The target was a bacterial S23 ribosomal protein.

Target sequence: MRASAKGFEDLVVWQKAHQFVLAVYRLSRTFPRSEIYGLSSQFRRAAVSIAANIAEGFKKRSKADKLRFYNIAQGSIEESRYYLILVRDLEYGDVSELNRLIEEVSKLLESYSQVVRNSENKEVRI

Starting antibody Fv, heavy chain (HC) and light chain (LC), each numbered sequentially: VH: EVQLVQSGAEVKKPGSSVKVSCKASGYTFNDASISWVRQAPGQGLEWMGVILPLPGYANYAQKFQGRVTITADESTSTAYMELSSLRSEDTAVYYCARSLPKQTVPLVYWGQGTLVTVSS VL: NFMLTQPHSVSESPGKTVTISCTRSSGKIGSSRVQWYQQRPGSAPTTVIYEQEYRISGVPDRFSGSIDSSSNSASLTISGLKTEDEADYYCQSFDYILFSLVFGGGTKLTVL

The two are predicted to dock like this:
């Protein structure tokens, strides 16, 4: 006997994305105050978009709809990678933790997207 | 259907290492996160870490960071936990446990446990 | 990171109701899902409650779970207590910051 996921909060891919979001908020709090409405705001928006689009895709039943939202999340992952390059090159903080977390999120999401692509249009919980 | 079968009991000397195996059957191995949980005699459950076989990332409890390595071998459907620099306090039953696909909790399927005794 | 605190032991008579508490030390109890496990002597644990309140298939409906935000705790309630319910019970939650499972210390239930 087993329990099904009751919401996106149960999903490993969402949980890892949420971990990344929390880390982005912690790091970006230490950026120069001149960045409050600049890089800090932009990076947080991109990070939140990752977890939010995973959550939205969870409730979609069709393969195409799920993949559309997961693809939007992948785009936000790429945007976040760029912001991590900026943080490193502007010397705003240590990006080593976030680089590891974003790679884990990216690979988990690709794995879940592949499961969706290979399904027979049955209910998919990714 | 889903079964987790662990390797047999081990007796180890302080300072050595132990590697416990957990062979899974009855489901797609790569879909499951696998946790390792230990229980010292008369004590409670203590989470050691988890592996996500796809993509192969492990996360460890802070207490065991640096001493524990959790790995998975897809070709044999087997997860491993290796604990190094053993001390008498590491005497415990070691369990592998897994949740439903794509989830970390609840821990629904448990191995039978592996007693590791560390004696001088 | 946070801890989950349970009473070390509870006891009650057959037919009665027992409640086992699980108090979270920091952060809110409701910010992540709470599971309950039963462990009989010599056996691996089994899941009885997941996500605060849901029973695993096959668990009697006399087992129920709840959370209480005012005391920052989760509870396992067993009504109509039977001698077979004598076991250790563990609550468990998840720490999103550390990506870690957190177990309570466990409660020994004695049915007298």
């Amino acid at each position: 006997m087993r329990a099904s996921a009751k919401g996106f909060e149960d999903l490993v891919v969402w949980q890892k994305a949420h971990q990344f979001v929390l880390a982005v908020y912690r790091l970006s709090r230490t950026f120069p105050r001149s960045e409050i409405y600049g890089l800090s705001s932009q990076f947080r928006r991109a990070a939140v978009s990752i977890a939010a689009n995973i959550a939205e895709g969870f409730k979609k039943r069709s393969k195409a709809d799920k993949l559309r939202f997961y693809n939007i999340a992948q785009g936000s992952i790429e945007e976040s990678r760029y912001y991590l390059i900026l943080v490193r090159d502007l010397e705003y903080g240590d990006v080593s933790e976030l680089n590891r977390l974003i790679e884990e999120v990216s690979k988990l999401l690709e794995s879940y997207s592949q499961v969706v692509r290979n399904s027979e249009n049955k209910e998919v919980r990714i | 259907e889903v079964q987790l079968v662990q390797s047999g009991a081990e007796v180890k000397k302080p300072g050595s290492s132990v590697k416990v195996s957990c062979k899974a059957s009855g489901y797609t191995f790569n879909d499951a996160s696998i946790s390792w949980v230990r229980q010292a005699p008369g004590q409670g459950l203590e989470w050691m870490g988890v592996i996500l076989p796809l993509p192969g990332y492990a996360n460890y409890a802070q207490k065991f960071q640096g001493r524990v390595t959790i790995t998975a071998d897809e070709s044999t459907s087997t997860a491993y936990m290796e604990l190094s620099s053993l001390r008498s306090e590491d005497t415990a039953v070691y369990y592998c446990a897994r949740s439903l696909p794509k989830q970390t909790v609840p821990l629904v399927y448990w191995g039978q446990g592996t007693l590791v005794t560390v004696s001088s | 990171n946070f801890m989950l605190t349970q009473p070390h032991s509870v006891s009650e008579s057959p037919g009665k109701t027992v409640t086992i508490s699980c108090t979270r030390s920091s952060g809110k109890i409701g910010s992540s899902r709470v599971q309950w496990y039963q462990q009989r002597p010599g056996s691996a644990p089994t899941t009885v409650i997941y996500e605060q309140e849901y029973r695993i298939s096959g668990v009697p409906d006399r087992f129920s779970g709840s959370i209480d935000s005012s005391s920052n705790s989760a509870s396992l309630t067993i009504s109509g207590l039977k001698t077979e319910d004598e076991a250790d019970y563990y609550c468990q939650s998840f720490d999103y910051i550390l990506f870690s499972l957190v177990f309570g210390g466990g409660t020994k239930l004695t049915v007298l």

All structures and binding outcomes here were predicted by computation, and none was measured.

The first variant, HC T104H, replaced a CDR-H3 threonine that hydrogen-bonded to target Q15. Scoring it suggested poorer binding, so the starting design remained the baseline. The variant could not be placed on the target with confidence, which left the cause uncertain.

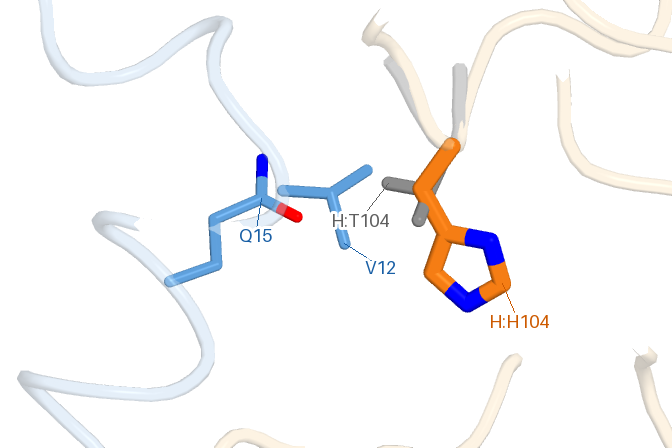
HC T104H near target V12 and Q15, with the old side chain gray, the new one orange and target residues blue. These views use one predicted model apiece and draw its polar contacts as dashes; the discussion ignores those that don't recur across predictions.

HC Y57S replaced a CDR-H2 tyrosine that rested against target E104 and K107. Upon this mutation, the complex was predicted to form far more readily, and the variant became the baseline. The serine hydrogen-bonded to target E104, while HC N59 gained a hydrogen bond to target K16. A small hydroxyl side chain probably suited this charged stretch of helix better than a bulky ring.

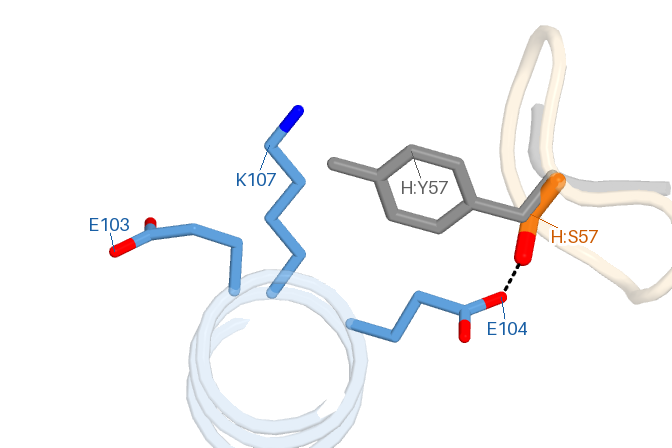
HC Y57S beside target E103, E104 and K107.

The next variant combined HC N59F, HC K102F and LC Y54E. The asparagine had hydrogen-bonded to target K16, the lysine had lain against target Y112 and I126, and the tyrosine had grazed target K6. In the model, these mutations rendered the binder stickier, and all were carried forward. HC F59 packed against target K16 and E104. HC F102 kept the lysine's contacts, including a backbone-to-backbone hydrogen bond with target V12, and also reached V115. LC E54 remained peripheral. Added nonpolar packing was a plausible cause, although no mutation was tested alone.

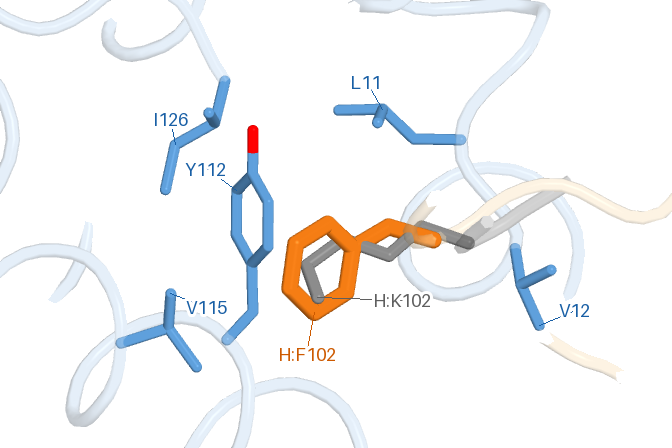
HC K102F among target L11, V12, Y112, V115 and I126.

LC Y50E and LC Y96K replaced a framework tyrosine that brushed target R2 and a CDR-L3 tyrosine that packed against target W14 and Q15. With this pair, the binder was predicted to rank above the baseline, and both were kept. LC K96 formed a salt bridge with target E9, whereas LC E50 made no lasting contact. Salt bridges from LC R33 to target E9 and from LC E51 to target R2 were lost. The lysine may have been a better-placed partner for target E9, but its contribution was not isolated.

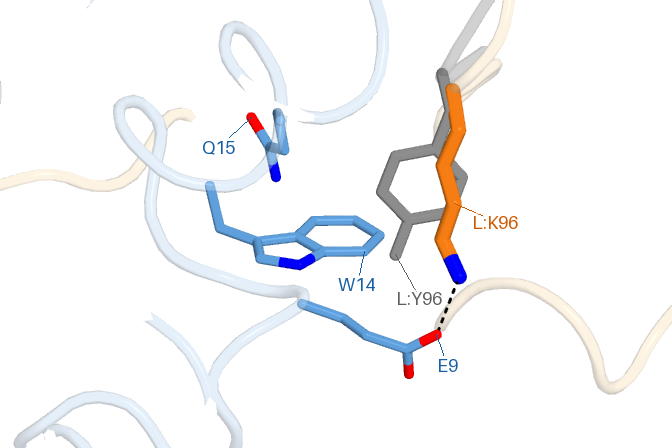
LC Y96K with target E9, W14 and Q15.

HC F59W, HC Q103M and HC T104Y came together. The phenylalanine had contacted target K16, E104 and L108, the glutamine had met A5 and D10, and the threonine by then only skimmed V12 and Q15. Scoring suggested far poorer binding, and the baseline stood. HC W59 hydrogen-bonded to target E104 while HC S57 lost its own bond there, and LC K96 lost its salt bridge. HC M103 kept the glutamine's contacts, and HC Y104 pressed on target V12. The larger rings may have disturbed polar pairings worth more than the packing they added.

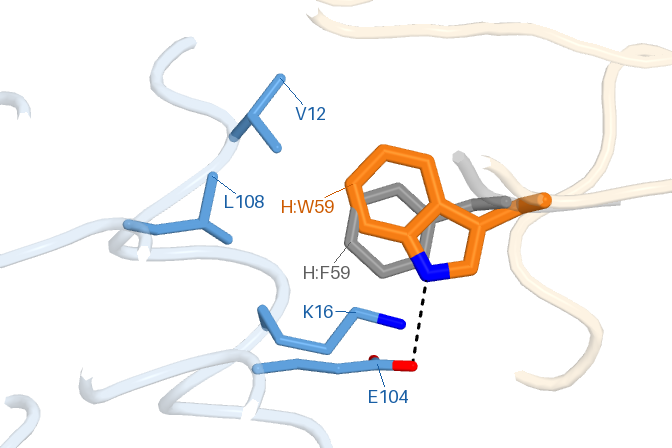
HC F59W with target V12, K16, E104 and L108.

In CDR-L3, LC I97M and LC F99L changed an isoleucine whose backbone hydrogen-bonded to target Q19 and a phenylalanine that covered target V12, Q15 and K16. The modelled complex formed less readily, and neither mutation was kept. The methionine preserved the backbone bond and reached target L22, but the leucine fell short of V12. HC F59 also traded target E104 for V12. Leucine perhaps filled this site less well than the ring, though the methionine could have shared the blame.

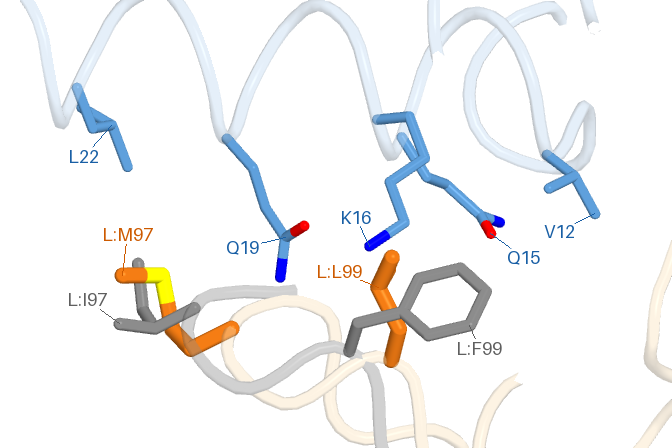
LC F99L and LC I97M along target V12, Q15, K16, Q19 and L22.

HC S57F, LC S31R and LC L98S replaced the serine bonded to target E104 and residues that lightly touched target E9 and Q19, respectively. They rendered the binder less sticky in the prediction and were dropped. HC F57 lay against target E104, K107 and L108 without the hydrogen bond, and HC L54 lost contact with target S111. Both LC positions stayed marginal. Returning a ring to HC 57 seemed the likeliest cause, given the earlier result with tyrosine.

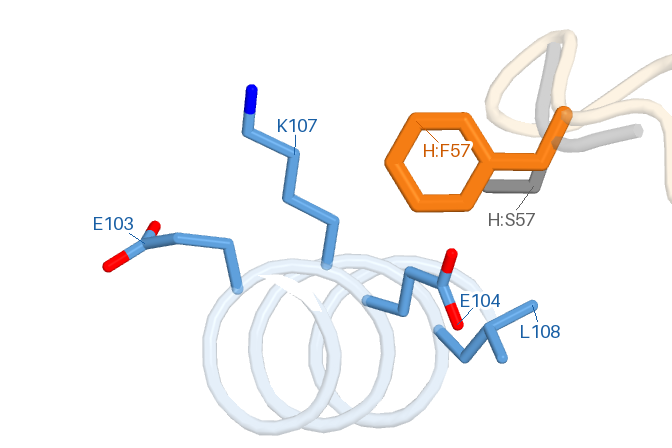
HC S57F beside target E103, E104, K107 and L108.

LC L98S was then tried alone, replacing the leucine that grazed target Q19. The binder was predicted to rank alongside the baseline, which was retained. Serine touched the same glutamine just as lightly. This side chain apparently mattered little, which pointed to the other mutations as the source of the preceding loss.

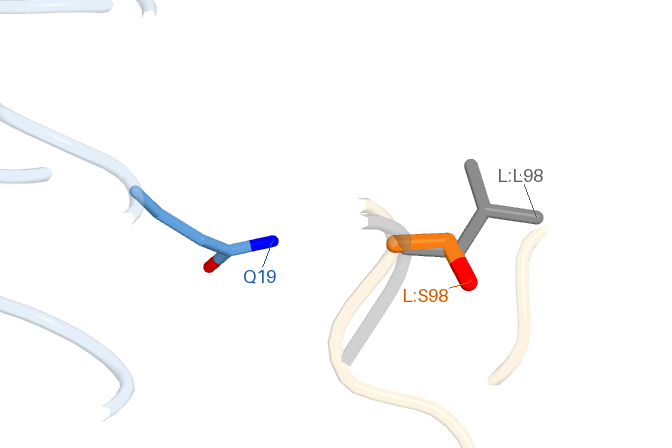
LC L98S next to target Q19.

HC L100V shortened a CDR-H3 leucine that rested on target M1. Scoring suggested essentially unchanged binding, and the leucine stayed. Valine gave up that contact and only brushed target A3, implying that this packing against the probably flexible N-terminus was worth little.

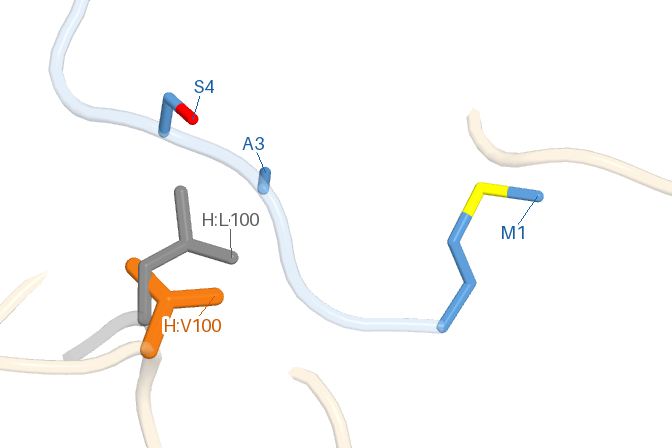
HC L100V near target M1, A3 and S4.

HC P55D, HC S57P and LC F99R were made together. The proline had packed against target K107, L108 and S111, the serine had bonded to E104, and the phenylalanine had covered V12, Q15 and K16. The complex was expected to form far less readily, and the baseline stood. The binder shifted on the target: HC D55 held no stable contact, HC P57 moved onto target K16, and LC R99 only skimmed target E9, W14 and Q15. Placing charges at two packing sites probably contributed, though the new proline could also have distorted CDR-H2.

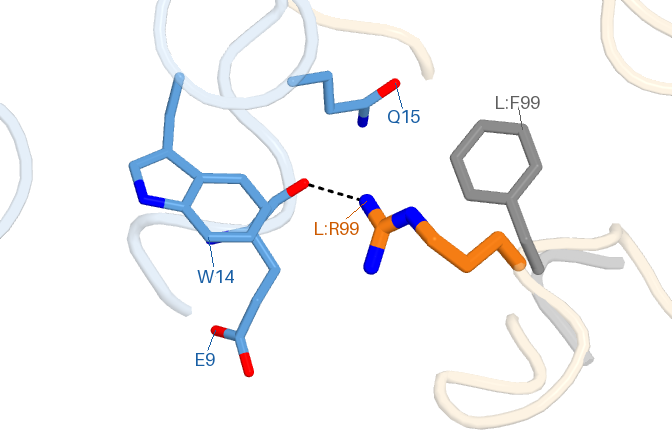
LC F99R near target E9, W14 and Q15, with the old binder overlaid on the new pose.

HC L100I and LC E51Y changed the leucine on target M1 and a CDR-L2 glutamate that formed a salt bridge with target K6. In the model, they left the binder about as sticky as before, and neither was kept. Isoleucine packed against target R2 and S4, and tyrosine stayed against K6 without the charge pairing. Either these loop contacts were interchangeable or the mutations offset each other.

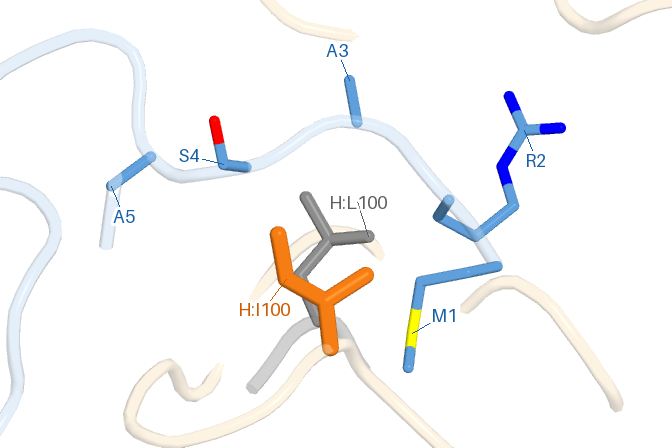
HC L100I with target M1, R2, A3, S4 and A5.

HC S57R and HC R98N replaced the serine bonded to target E104 and a CDR-H3 arginine that grazed target M1. With this pair, the binder was predicted to rank far below the baseline, and both were dropped. HC R57 lay against target K107, bringing two positive charges together, while HC N98 had no consistent contact. HC L54 came away from target S111, and HC P55 from target K107. Repulsion may have loosened CDR-H2 from the helix, although an effect of HC R98N on the shape of CDR-H3 could not be excluded.

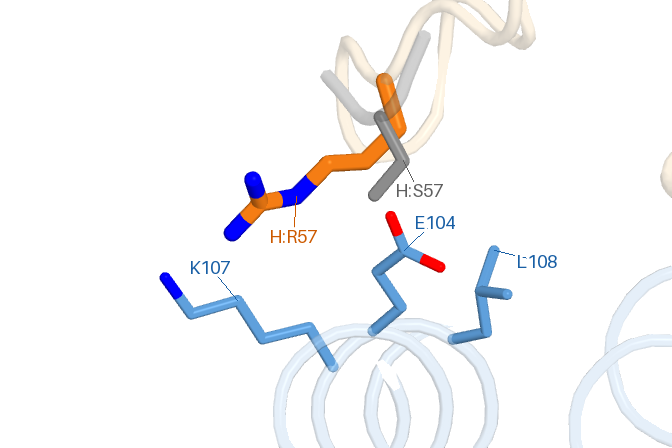
HC S57R beside target E104, K107 and L108.

LC E50R reversed the charge of a framework glutamate that had no lasting contact with the target. Scoring suggested roughly unchanged binding, so the glutamate stayed. The arginine hydrogen-bonded to the backbone of target R2 but also sat near its positive charge, and LC E51 and LC E54 gained salt bridges to that residue. Attraction and repulsion may have cancelled, or contacts with the N-terminus again counted for little.

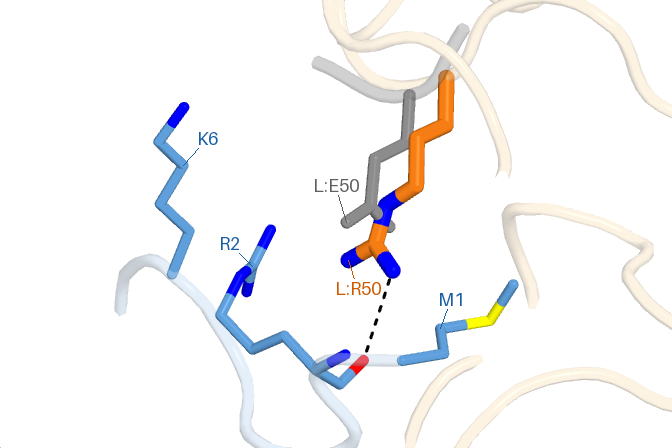
LC E50R near target M1, R2 and K6.

HC L54W and HC P55L enlarged a CDR-H2 leucine that rested on target S111 and the proline that met target K107, L108 and S111. Upon these mutations, the modelled complex formed far less readily, and neither was kept. Tryptophan packed against target L108 and leucine against K107 and L108, but neither held S111, and HC S57 lost its hydrogen bond to target E104. The extra bulk, or the loss of proline's rigidity, probably unseated the loop.

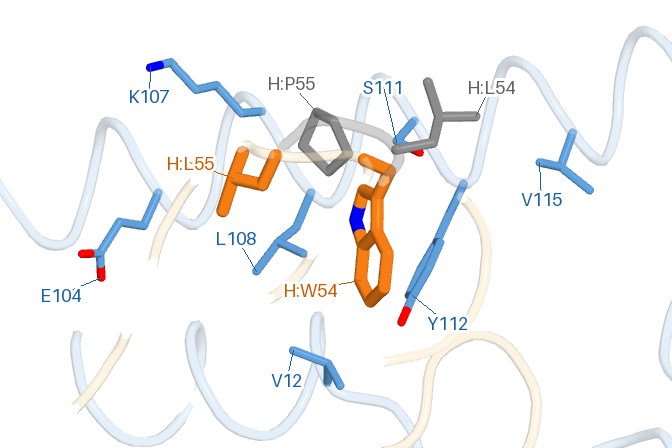
HC P55L and HC L54W facing target E104, K107, L108 and S111.

The best design overall carried HC Y57S, HC N59F, HC K102F, LC Y50E, LC Y54E and LC Y96K. It was predicted to bind far better than the start, and its interface was modelled with confidence.

Final sequence: VH: EVQLVQSGAEVKKPGSSVKVSCKASGYTFNDASISWVRQAPGQGLEWMGVILPLPGSAFYAQKFQGRVTITADESTSTAYMELSSLRSEDTAVYYCARSLPFQTVPLVYWGQGTLVTVSS VL: NFMLTQPHSVSESPGKTVTISCTRSSGKIGSSRVQWYQQRPGSAPTTVIEEQEERISGVPDRFSGSIDSSSNSASLTISGLKTEDEADYYCQSFDKILFSLVFGGGTKLTVL

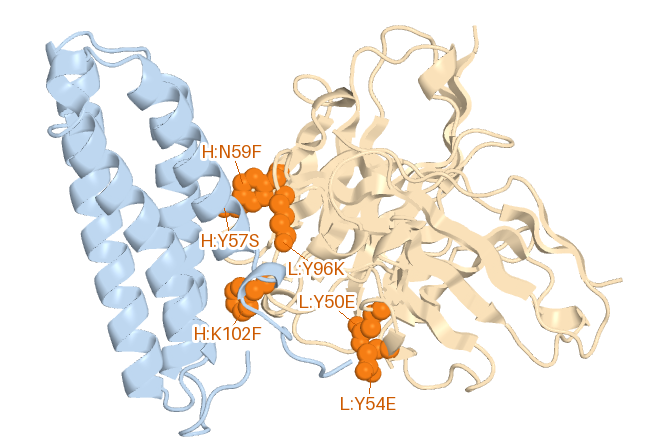
The whole final complex, with the target pale blue, the binder pale orange and side chains that differ from the start as orange spheres.

The predictions favored a compact CDR-H2 against the target helix from E104 to S111. The clearest preference was for a small hydrogen-bonding serine at HC 57 facing target E104, accompanied by nonpolar packing from HC L54, HC P55 and HC F59. Phenylalanine also appeared to suit HC 102, against target Y112 and V115, and LC 99, over target V12, Q15 and K16. Backbone hydrogen bonds tied HC 102 to target V12 and LC 97 to target Q19, while the positive side chains of LC K96 and LC R33 paired with target E9 and D10. Most of these assignments rested on combined mutations or on contacts alone.

The predictions disfavored rings or arginine at HC 57 and histidine in place of HC T104. Variants that enlarged the CDR-H2 packing residues or replaced HC P55 or LC F99 also fared poorly. Changes at LC 98 or facing the target's N-terminal loop made little predicted difference on their own.